Editing a nanobody against a Chloroflexota nucleotidyltransferase domain

The target was a nucleotidyltransferase domain-containing protein from Chloroflexota, and the sequence used may represent only one domain of it. The site spanned a helix near the N-terminus and a strand near the C-terminus, together with the tail beyond that strand.

Target sequence: MSTEQGRSQRLQAIVETIVQVARPERVILFGSRAKGTARGESDYDFLVVVRGIRNGREVSRRIYRALLDRKVGAAVDVVVVDAGTLEQHRESPFYIYRQALQEGRVFYDHGRV

Starting nanobody (VHH): DVQLVESGGGLVQAGGSLRVSCAASGRTFTIFAMGWFRQAPGKEREFVAAINWLGGDTYYADSVKGRFTISRDSAKNTVYLQMNSLKPEDTAVYYCAAANAFRRRLVRRESLYNYWGQGTQVTVSS

The predicted pose of the binder on its target:
């Protein structure tokens, strides 16, 4: 199996898993993978925007469990944020939100607005 | 690069049915939405149908709702358009399109789609 085909299966499987588990409004890839500077084993960094969540850590644990069960075989970092919280802090330099929104690649956007 | 190849076009009588297919190859790991557009002679290309590759949600132009069905076979990286109750005004070249992202508000817009097929002719006779 080619390295590119293996990477394609992982990316699609990762995003599919996030969508199935979190039912997100948006899934944004950021970091080295989004900028095209990634090396083969680099982490996938995702900002996962969900509407109306009370416990982002619980959602992320479920995502990690599901990724493990699917044997994705890649290091995945997931930041789960409520849509309202994201809008409140989108301009702040102290959160990764601004970087993700500015430099990231949107793979999934099911937002109502 | 992603290549899209349409097939299944042809001549059919009004009221008839036809199914067109679009197979994706190449860097298919980047596909998160697929759609169908059509262009009749002398008209601008228009949206027909789209599917959220991950969630399976479907979207249709008003002119085809209830008559056309978009579906997918993810194992084959293939999307289908089942066209029933065909009318002469459905005559067009049907283009398959694929996008690097799913964005619900943009699925009807050509600008969402990064890859396009060469098209397949569908002709509906009176």
């Amino acid at each position: 199996m080619s390295t590119e085909q293996g990477r394609s299966q992982r990316l699609q499987a990762i995003v599919e898993t996030i969508v199935q588990v979190a039912r997100p409004e948006r899934v944004i890839l950021f970091g080295s993978r989004a900028k095209g500077t990634a090396r083969g084993e680099s982490d996938y960094d995702f900002l996962v925007v969900v509407r109306g969540i009370r416990n982002g850590r619980e959602v992320s644990r479920r995502i990690y469990r599901a990724l493990l069960d699917r044997k994705v075989g890649a290091a995945v970092d997931v930041v789960v944020v409520d849509a309202g919280t994201l809008e409140q802090h989108r301009e702040s330099p102290f959160y990764i939100y601004r970087q993700a929104l500015q430099e990231g690649r949107v793979f999934y956007d099911h937002g109502r607005v | 690069d992603v290549q899209l190849v349409e097939s299944g076009g042809g001549l059919v009588q009004a009221g008839g049915s036809l199914r067109v297919s679009c197979a994706a190859s190449g860097r298919t790991f980047t596909i998160f939405a697929m759609g169908w557009f059509r262009q009749a002679p002398g008209k601008e290309r228009e949206f027909v149908a789209a599917i959220n590759w991950l969630g399976g949600d479907t979207y249709y132009a008003d002119s085809v709702k209830g008559r056309f069905t978009i579906s997918r076979d993810s194992a084959k990286n293939t999307v289908y358009l089942q066209m029933n109750s065909l009318k002469p005004e459905d005559t067009a070249v049907y283009y398959c399109a694929a996008a690097n992202a799913f964005r619900r508000r943009l699925v009807r817009r050509e600008s969402l789609y990064n890859y396009w097929g060469q098209g397949t002719q569908v002709t509906v006779s009176s």

Residues were numbered sequentially along each chain, without an antibody numbering scheme. All structures and effects described here came from computation, and none was measured experimentally. Each candidate was built on the best design so far, the current lead, and compared with it. At first this was the starting nanobody, which met the helix with CDR1 and part of CDR2 and ran CDR3 alongside the strand.

The first candidate combined Phe32Tyr in CDR1 with Arg103Leu in CDR3. Phe32 had rested against the target's Gln12, Val15 and Phe107, and Arg103 against its Val106 and Asp109. The pair was predicted to weaken binding greatly, and no reliable complex emerged. A hydroxyl may have fitted poorly in the largely nonpolar patch between helix and strand, or the loss of positive charge near Asp109 may have mattered.

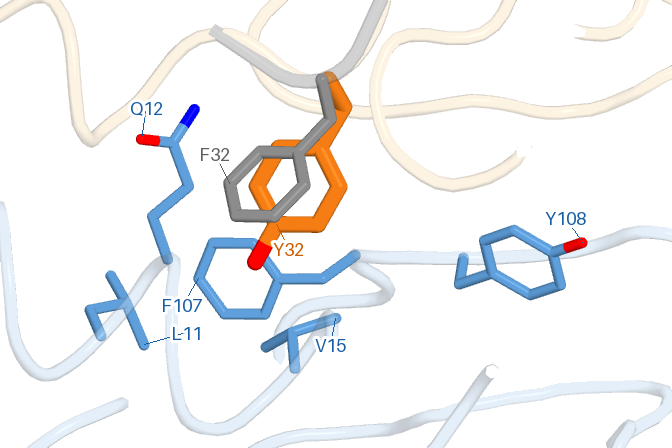
Phe32Tyr laid onto the earlier pose near target Gln12, Val15 and Phe107, with the old side chain gray, the new one orange and target residues blue. Each close-up shows one of several predicted models, with close polar atoms joined by dashes; only those that persist from model to model count as bonds in the text.

Next came Phe32Leu with Leu54Trp in CDR2. Both original side chains had touched the target's Val15, with Leu54 also meeting Glu16. This candidate was predicted to bind far more weakly and could not be placed with confidence. Leucine might have underfilled the space left by the ring, while tryptophan might have crowded the helix.

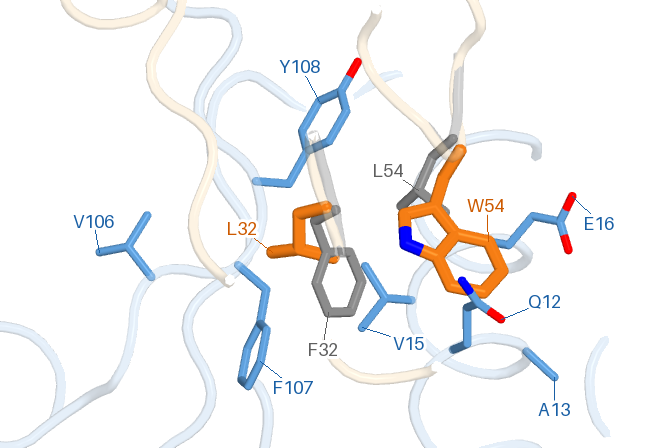
Leu54Trp and Phe32Leu laid onto the earlier pose, near target Gln12, Val15, Glu16 and Phe107.

Arg27Val and Arg105Asn replaced arginines at opposite ends of the interface. Arg27 in CDR1 had formed a salt bridge with the target's Glu4, and Arg105 in CDR3 had lain against its Val113 and hydrogen-bonded to that residue's backbone. Predicted binding was essentially unchanged, and the lead was kept. Neither new residue held a lasting contact, but hydrogen bonds appeared from binder Asn52 to target Tyr108 and from binder Arg104 to the target's His110 backbone. The peripheral arginines seemed dispensable here, unless those gains had masked their loss.

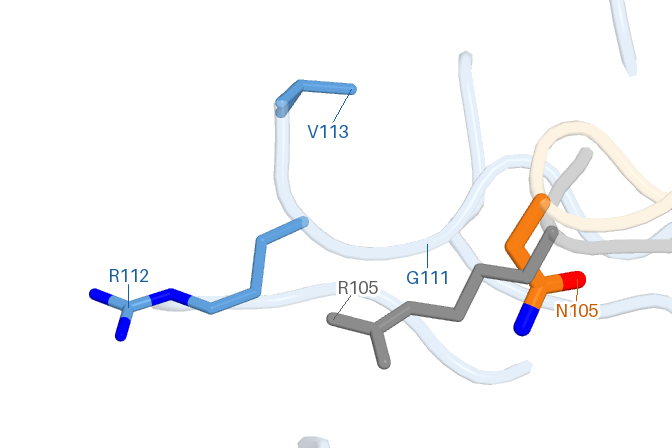
Arg105Asn beside target Gly111, Arg112 and Val113.

The fourth candidate carried Asn52Thr in CDR2 and Arg104Glu in CDR3. Asn52 had only grazed the target's Tyr108 and His110. Arg104 had paired backbone to backbone with the target's Asp109, leaned on His110 and hydrogen-bonded to the Gly111 backbone. A large weakening of binding was predicted, with no dependable pose. Reversing a charge so near Asp109 was a plausible cause, although the threonine could have contributed.

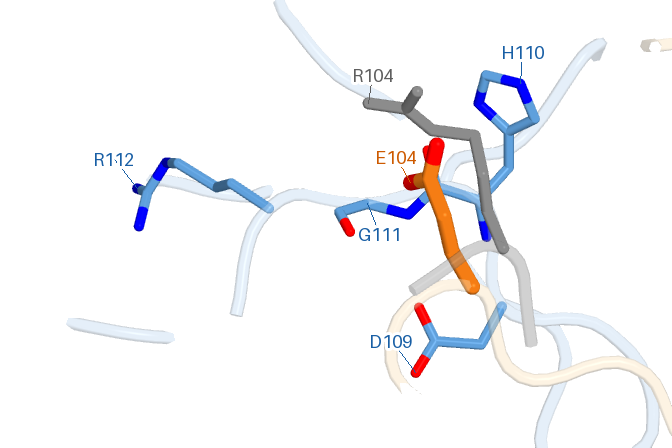
Arg104Glu beside target Asp109, His110 and Gly111.

Asp57Glu and Phe102Leu were then tried together. Asp57 in CDR2 had hydrogen-bonded to the target's His110. Phe102 in CDR3 had made backbone hydrogen bonds with the target's Phe107 and Asp109, as neighboring strands do, while contacting Tyr108, Asp109 and His110. The candidate was predicted to bind much more weakly, and its placement was uncertain. Leucine may have lacked the flat surface needed to support this pairing, or the longer acid may have overshot His110.

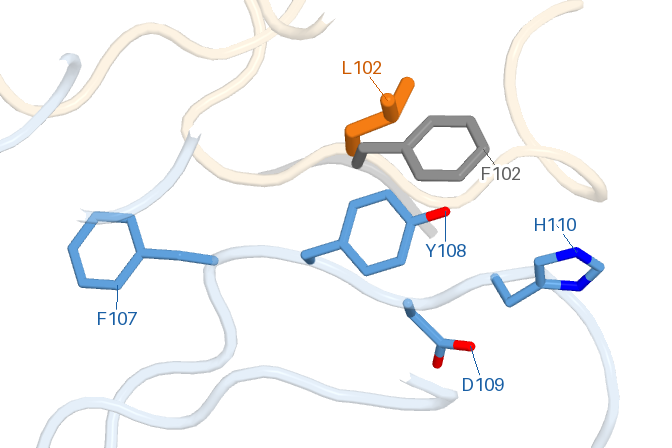
Phe102Leu along the target segment from Phe107 to His110.

In Phe29Asn with Trp53Ser, two aromatic residues became small and polar. Phe29 in CDR1 had sat against the target's Ser8, and Trp53 in CDR2 had brushed its Gln12. The edits were predicted to weaken binding. Asn29 reached the target's Ser8, Gln9 and Gln12, while Ser53 made no persistent contact. Binder Leu54 traded target Val15 for Tyr108, Ile31 lost its backbone hydrogen bond to target Gln12, and Arg105 no longer rested on target Val113. These scattered changes suggested that the loops had resettled, perhaps because the tryptophan had braced them.

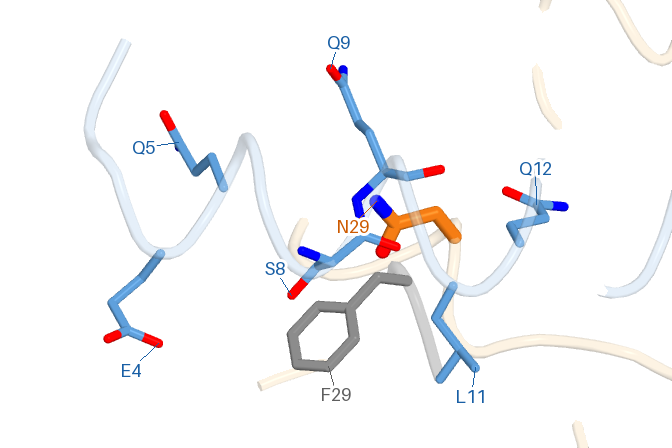
Phe29Asn near target Ser8, Gln9 and Gln12.

Phe32Tyr returned, this time with Ala101Arg in CDR3. Both original residues had contacted the target's Phe107. The combination was predicted to weaken binding severely and gave no trustworthy pose. A long charged side chain probably fitted badly where a methyl group had met the ring, though Tyr32 had now appeared in two such candidates and remained equally suspect.

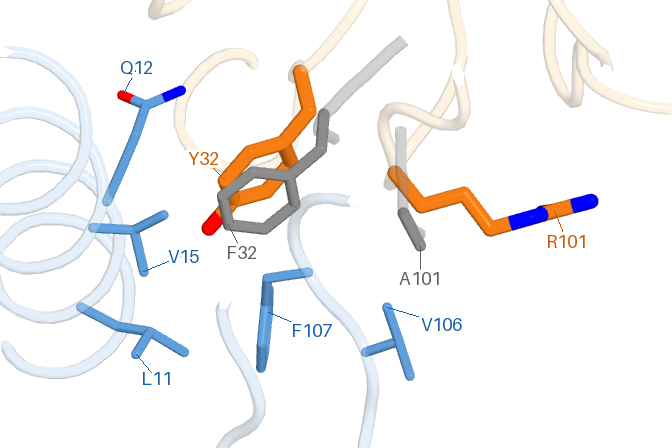
Phe32Tyr and Ala101Arg near target Gln12, Val15, Val106 and Phe107.

The eighth candidate placed threonine in two loops, through Phe29Thr and Arg104Thr. Phe29 had touched the target's Ser8, and Arg104 had followed its chain from Asp109 to Gly111. Much weaker binding was predicted, again without a settled complex. No negative charge had been added, so the arginine's reach or positive charge may itself have been useful, but the effect of Thr29 could not be separated.

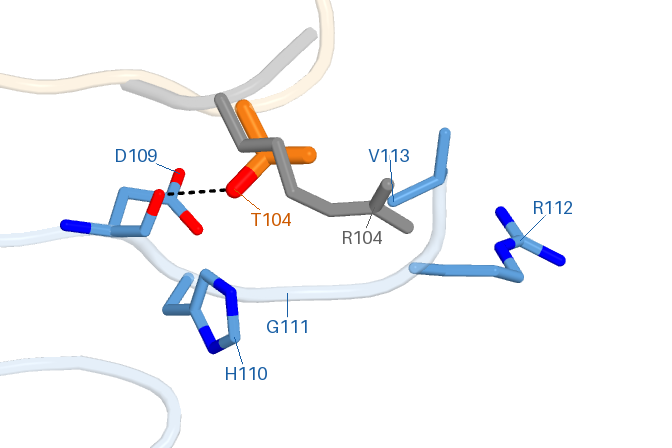
Arg104Thr beside the target segment from Asp109 to Val113.

Phe29Asp was paired with Phe102Tyr. The first phenylalanine had contacted only Ser8 on the target helix, while the second had lain along the target from Phe107 to His110. This candidate was predicted to bind more tightly and became the current lead. Tyr102 kept the backbone pairing and ring contacts and added a hydrogen bond to the target's His110. Asp29 touched the target's Ser8 and Gln9, hydrogen-bonded to the Gln9 backbone, and used its own backbone to bond with Gln12. Hydrogen bonds also formed from binder Arg27 to target Ser8 and from binder Asn52 to target Tyr108. Both edits plausibly helped by giving polar target groups a partner.

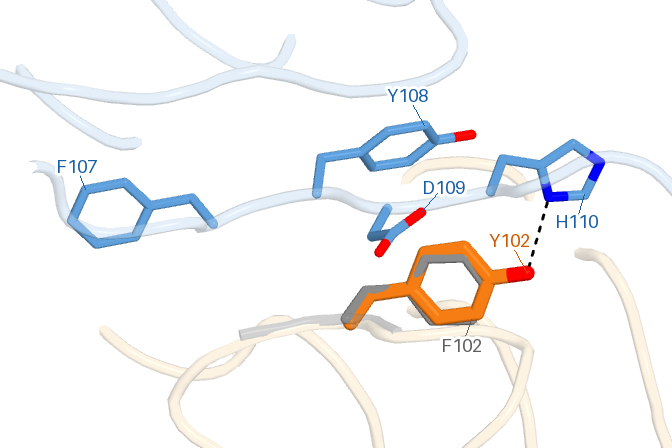
Phe102Tyr beside target Phe107, Tyr108, Asp109 and His110.

On that lead, Thr28Gln in CDR1 was combined with Tyr102Trp. Thr28 had made only glancing contact with the target's Gln12, whereas Tyr102 had engaged the strand and His110. The candidate was predicted to bind far more weakly. Gln28 stayed marginal. Trp102 retained the backbone pairing and touched the target's Tyr108, but lost the other contacts with Asp109 and His110. The hydrogen bonds from binder Asp29 to the target's Gln9 backbone and from binder Asn52 to target Tyr108 also disappeared. The larger ring seemed the likelier cause, being apparently unable to lie as tyrosine had.

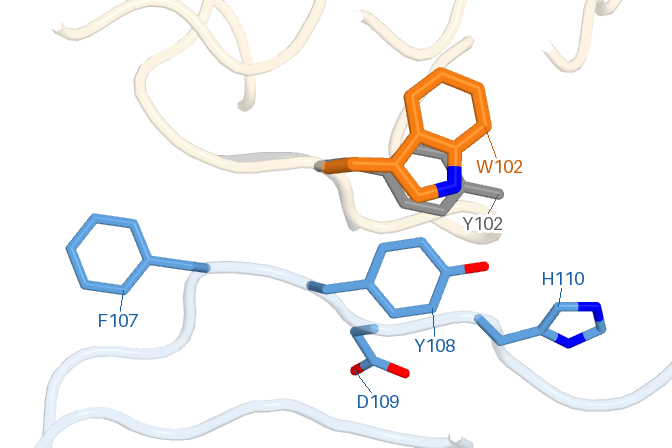
Tyr102Trp beside target Phe107, Tyr108, Asp109 and His110.

Phe32Pro came next, with Tyr102Phe. Phe32 had spanned the target's Gln12, Val15 and Phe107, and Tyr102 had hydrogen-bonded to its His110. The edits were predicted to weaken binding sharply. The nanobody shifted, leaving Pro32 against the target's Val106 and Phe107 and the backbone of Phe102 paired with Val106 instead of Phe107 and Asp109. Binder Arg27 moved from target Glu4 and Ser8 to Gly36, and binder Trp53 met target Leu11 and Gln12. Since Phe102 had supported the original pairing before, proline more probably caused the slip.

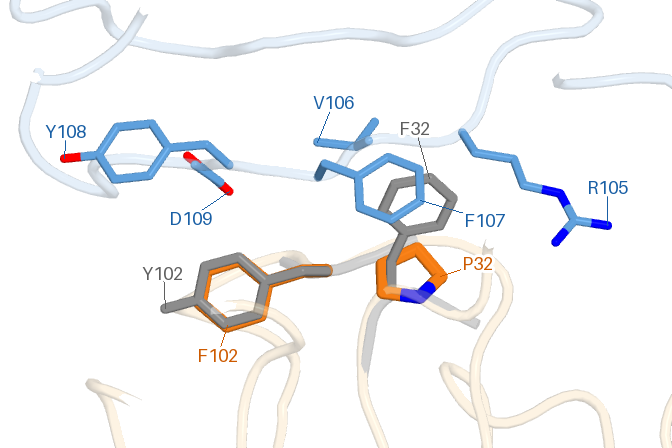
Tyr102Phe and Phe32Pro, with the old binder laid onto the new pose, near target Val106, Phe107 and Asp109.

The twelfth candidate held Asp29Glu and Asn52Asp. Asp29 had engaged the target's Ser8, Gln9 and Gln12, and Asn52 had hydrogen-bonded to its Tyr108. The pair was predicted to strengthen binding, and both edits were carried forward in a new lead. Glu29 gave up the bond to the target's Gln9 backbone but extended to Gln5. Asp52 kept the hydrogen bond to target Tyr108 and now nestled against it. The backbones of binder Leu54 and Gly55 bonded to target Gln20 and Arg23 respectively, and binder Asp57 bonded to target His110, although Arg27 left target Glu4. A carboxylate is a good acceptor for a tyrosine hydroxyl and may have seated CDR2 more closely, but neither edit was tested alone.

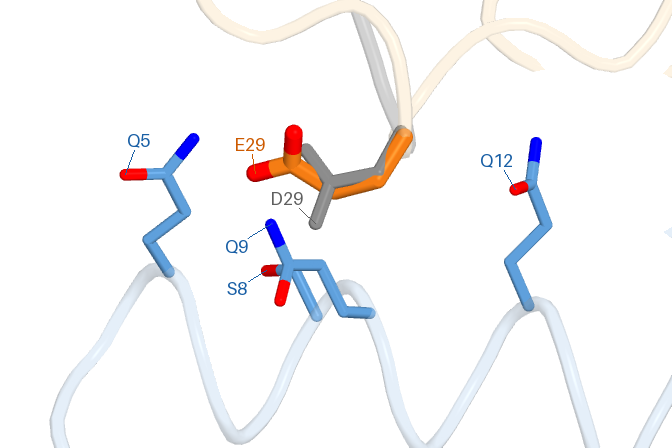
Asp29Glu near target Gln5, Ser8, Gln9 and Gln12.

Tyr102Phe was then combined with Arg105Asp. In the current lead, Tyr102 had hydrogen-bonded to the target's His110, and Arg105 had lain against its Arg112 and bonded to that backbone. Predicted binding became much weaker. Phe102 preserved the strand pairing but lost the His110 bond, and Asp105 sat close to the target's Asp109. Binder Gly55 lost its bond to target Arg23, and binder Asp57 lost some contact with target His110. Because neutral Asn105 had been tolerated earlier, repulsion between the acids seemed likely, perhaps compounded by the missing hydroxyl.

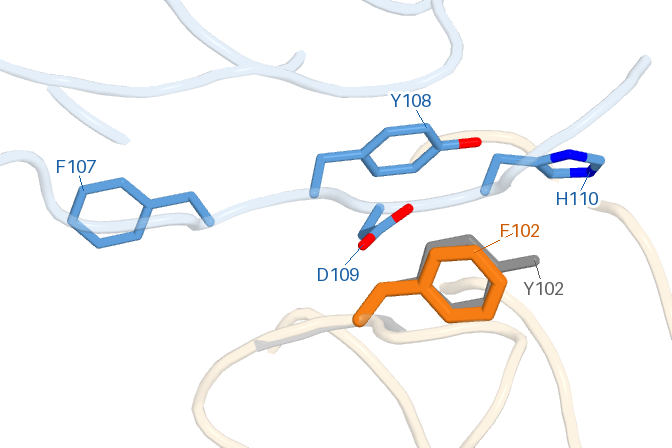
Tyr102Phe beside target Phe107, Tyr108, Asp109 and His110.

Another candidate joined Ile31Leu in CDR1 to Tyr102His. Ile31 had bonded through its backbone to the target's Gln12, and Tyr102 had covered Tyr108 through His110 on the target. It was predicted to bind far more weakly, with no convincing arrangement of the two proteins. Leucine could in principle make the same backbone bond, so suspicion fell more on the smaller, more polar histidine ring.

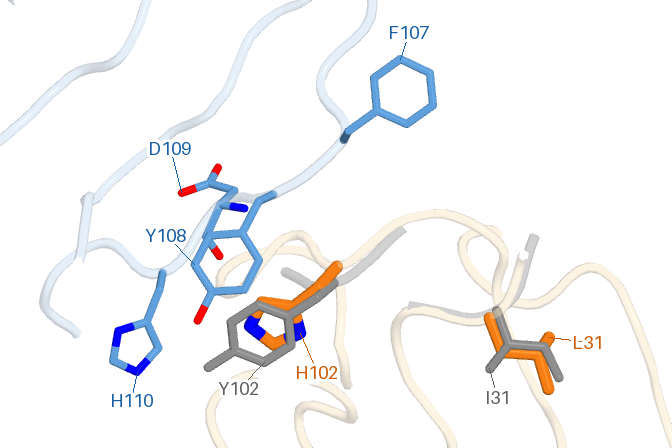
Tyr102His, from the candidate also carrying Ile31Leu, beside the target segment from Phe107 to His110.

Glu29Asp and Arg104Glu followed. Glu29 had lain along the target's Gln5, Ser8 and Gln9, while Arg104 had paired with its Asp109 backbone and touched His110 and Val113. These edits were predicted to weaken binding greatly. Asp29 lost the target's Gln5 but hydrogen-bonded to Ser8 and the Gln9 backbone. Glu104 kept the pairing and the His110 contact but lost Val113. Asp29 had belonged to an earlier lead, which pointed toward the charge reversal as the larger cost.

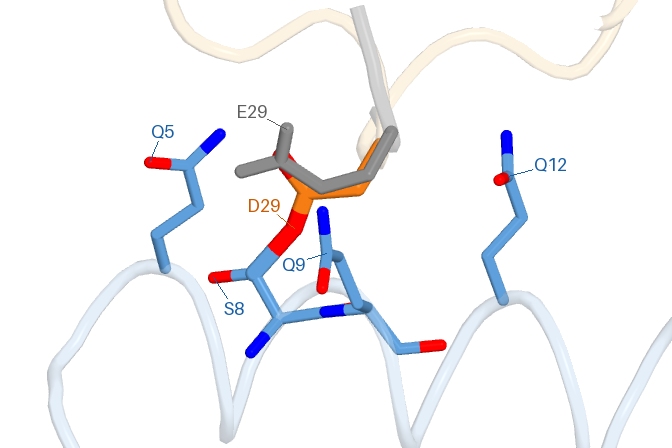
Glu29Asp near target Gln5, Ser8, Gln9 and Gln12.

The same positions received Glu29Ala and Arg104Thr, replacing the side chains that had reached the target's Gln5 and Val113. Here too the candidate was predicted to bind much more weakly. Ala29 still touched the target's Ser8, Gln9 and Gln12, and Thr104 kept the backbone pairing and added a hydrogen bond to the target's Asp109 backbone. Both outer contacts were gone, suggesting that side-chain length or charge mattered, though the contacts alone hardly explained so large a drop.

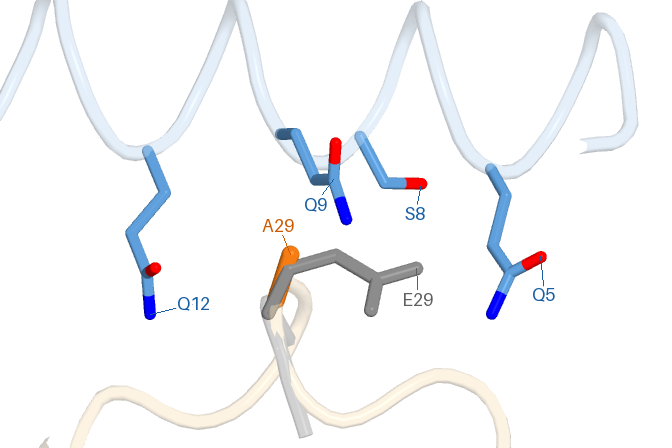
Glu29Ala near target Gln5, Ser8, Gln9 and Gln12.

Asp57Ala with Tyr102His altered two residues that had each touched and hydrogen-bonded to the target's His110. The prediction was for far weaker binding, and the pose was unreliable. Disturbing both partners of His110 may have loosened this end of the site, although His102 had also fared poorly with Asp57 intact.

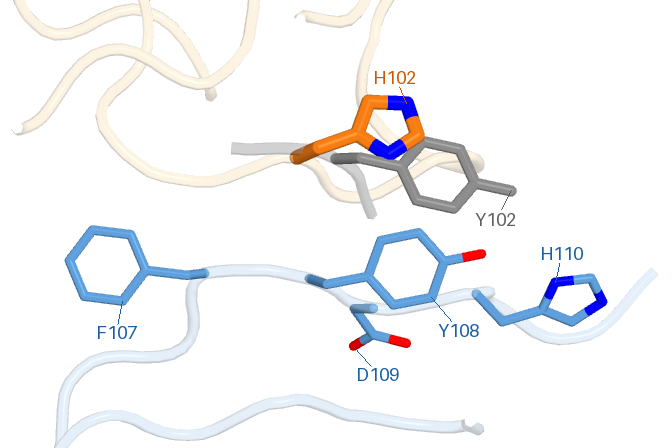
Tyr102His beside target Phe107, Tyr108, Asp109 and His110.

Phe32Val and Tyr102Asp removed the ring that had met the target's Val15 and Phe107 and the ring that had lain against its Tyr108. The pair was predicted to weaken binding drastically and yielded no credible complex. Both edits reduced the surface available for burial, and the aspartate might also have been repelled by the target's Asp109.

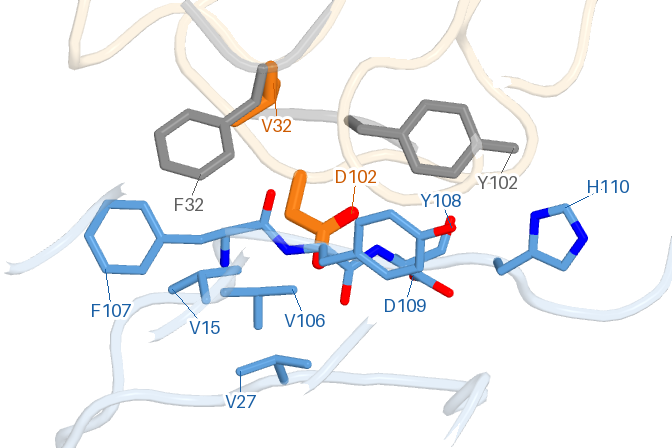
Tyr102Asp and Phe32Val laid onto the earlier pose, near target Val15, Phe107, Tyr108 and Asp109.

Phe32Val was also tried with Leu54Phe. Phe32 had bridged the target's helix and strand, and Leu54 had touched its Val15 and Glu16 while bonding through the backbone to Gln20. This candidate was predicted to bind much more weakly. Val32 only skimmed the target's Phe107 and Tyr108. Phe54 spread over the target's Gln12, Val15, Glu16 and Val19 but lost the Gln20 bond. Binder Arg27 lost its hydrogen bond to target Ser8, and Glu29 and Ile31 lost theirs to target Gln12. A ring in CDR2 apparently could not replace the one that had anchored CDR1.

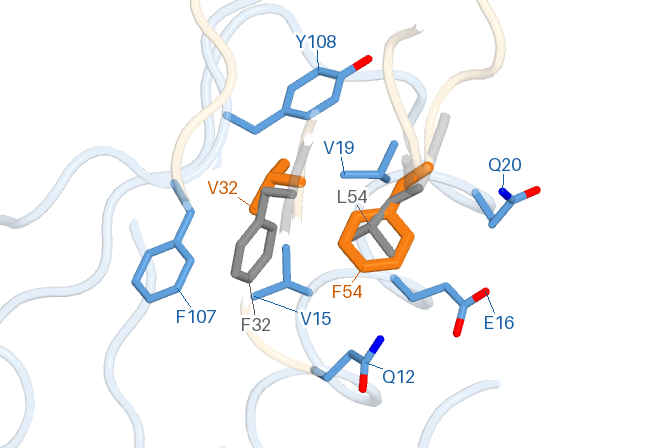
Leu54Phe and Phe32Val near target Gln12, Val15, Glu16, Val19 and Phe107.

The best design overall was the twelfth candidate, which differed from the start by Phe29Glu, Asn52Asp and Phe102Tyr. It was predicted to bind far more tightly than the starting nanobody, with moderate confidence in the modelled interface.

Final sequence: DVQLVESGGGLVQAGGSLRVSCAASGRTETIFAMGWFRQAPGKEREFVAAIDWLGGDTYYADSVKGRFTISRDSAKNTVYLQMNSLKPEDTAVYYCAAANAYRRRLVRRESLYNYWGQGTQVTVSS

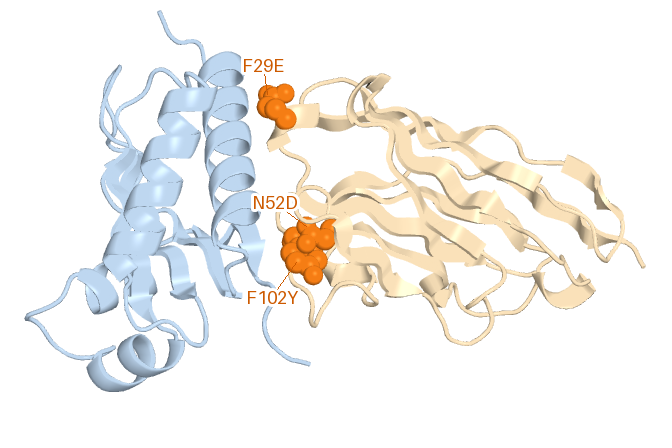
The whole final complex, with the target pale blue, the binder pale orange and side chains that differ from the start shown as orange spheres.

Although edits always came in pairs, the predictions favored a consistent arrangement. Its center was backbone pairing of binder positions 102 and 104 with the target's Phe107 and Asp109. Tyrosine was favored at 102, covering target Tyr108 and bonding to His110, with phenylalanine workable, and arginine was favored at 104. Binder position 32 did best as phenylalanine between target Val15 and Phe107, with small Ala101 nearby. Around this core, the predictions favored binder Glu29 along the polar start of the helix, Leu54 against target Val15 and Glu16, and Asp52 and Asp57 facing target Tyr108 and His110. Binder positions 27 and 105 appeared more tolerant, at least in the starting design. The predictions argued against replacing Phe32, shrinking or enlarging the ring at 102, shortening Arg104, and putting acidic CDR3 side chains near the target's Asp109.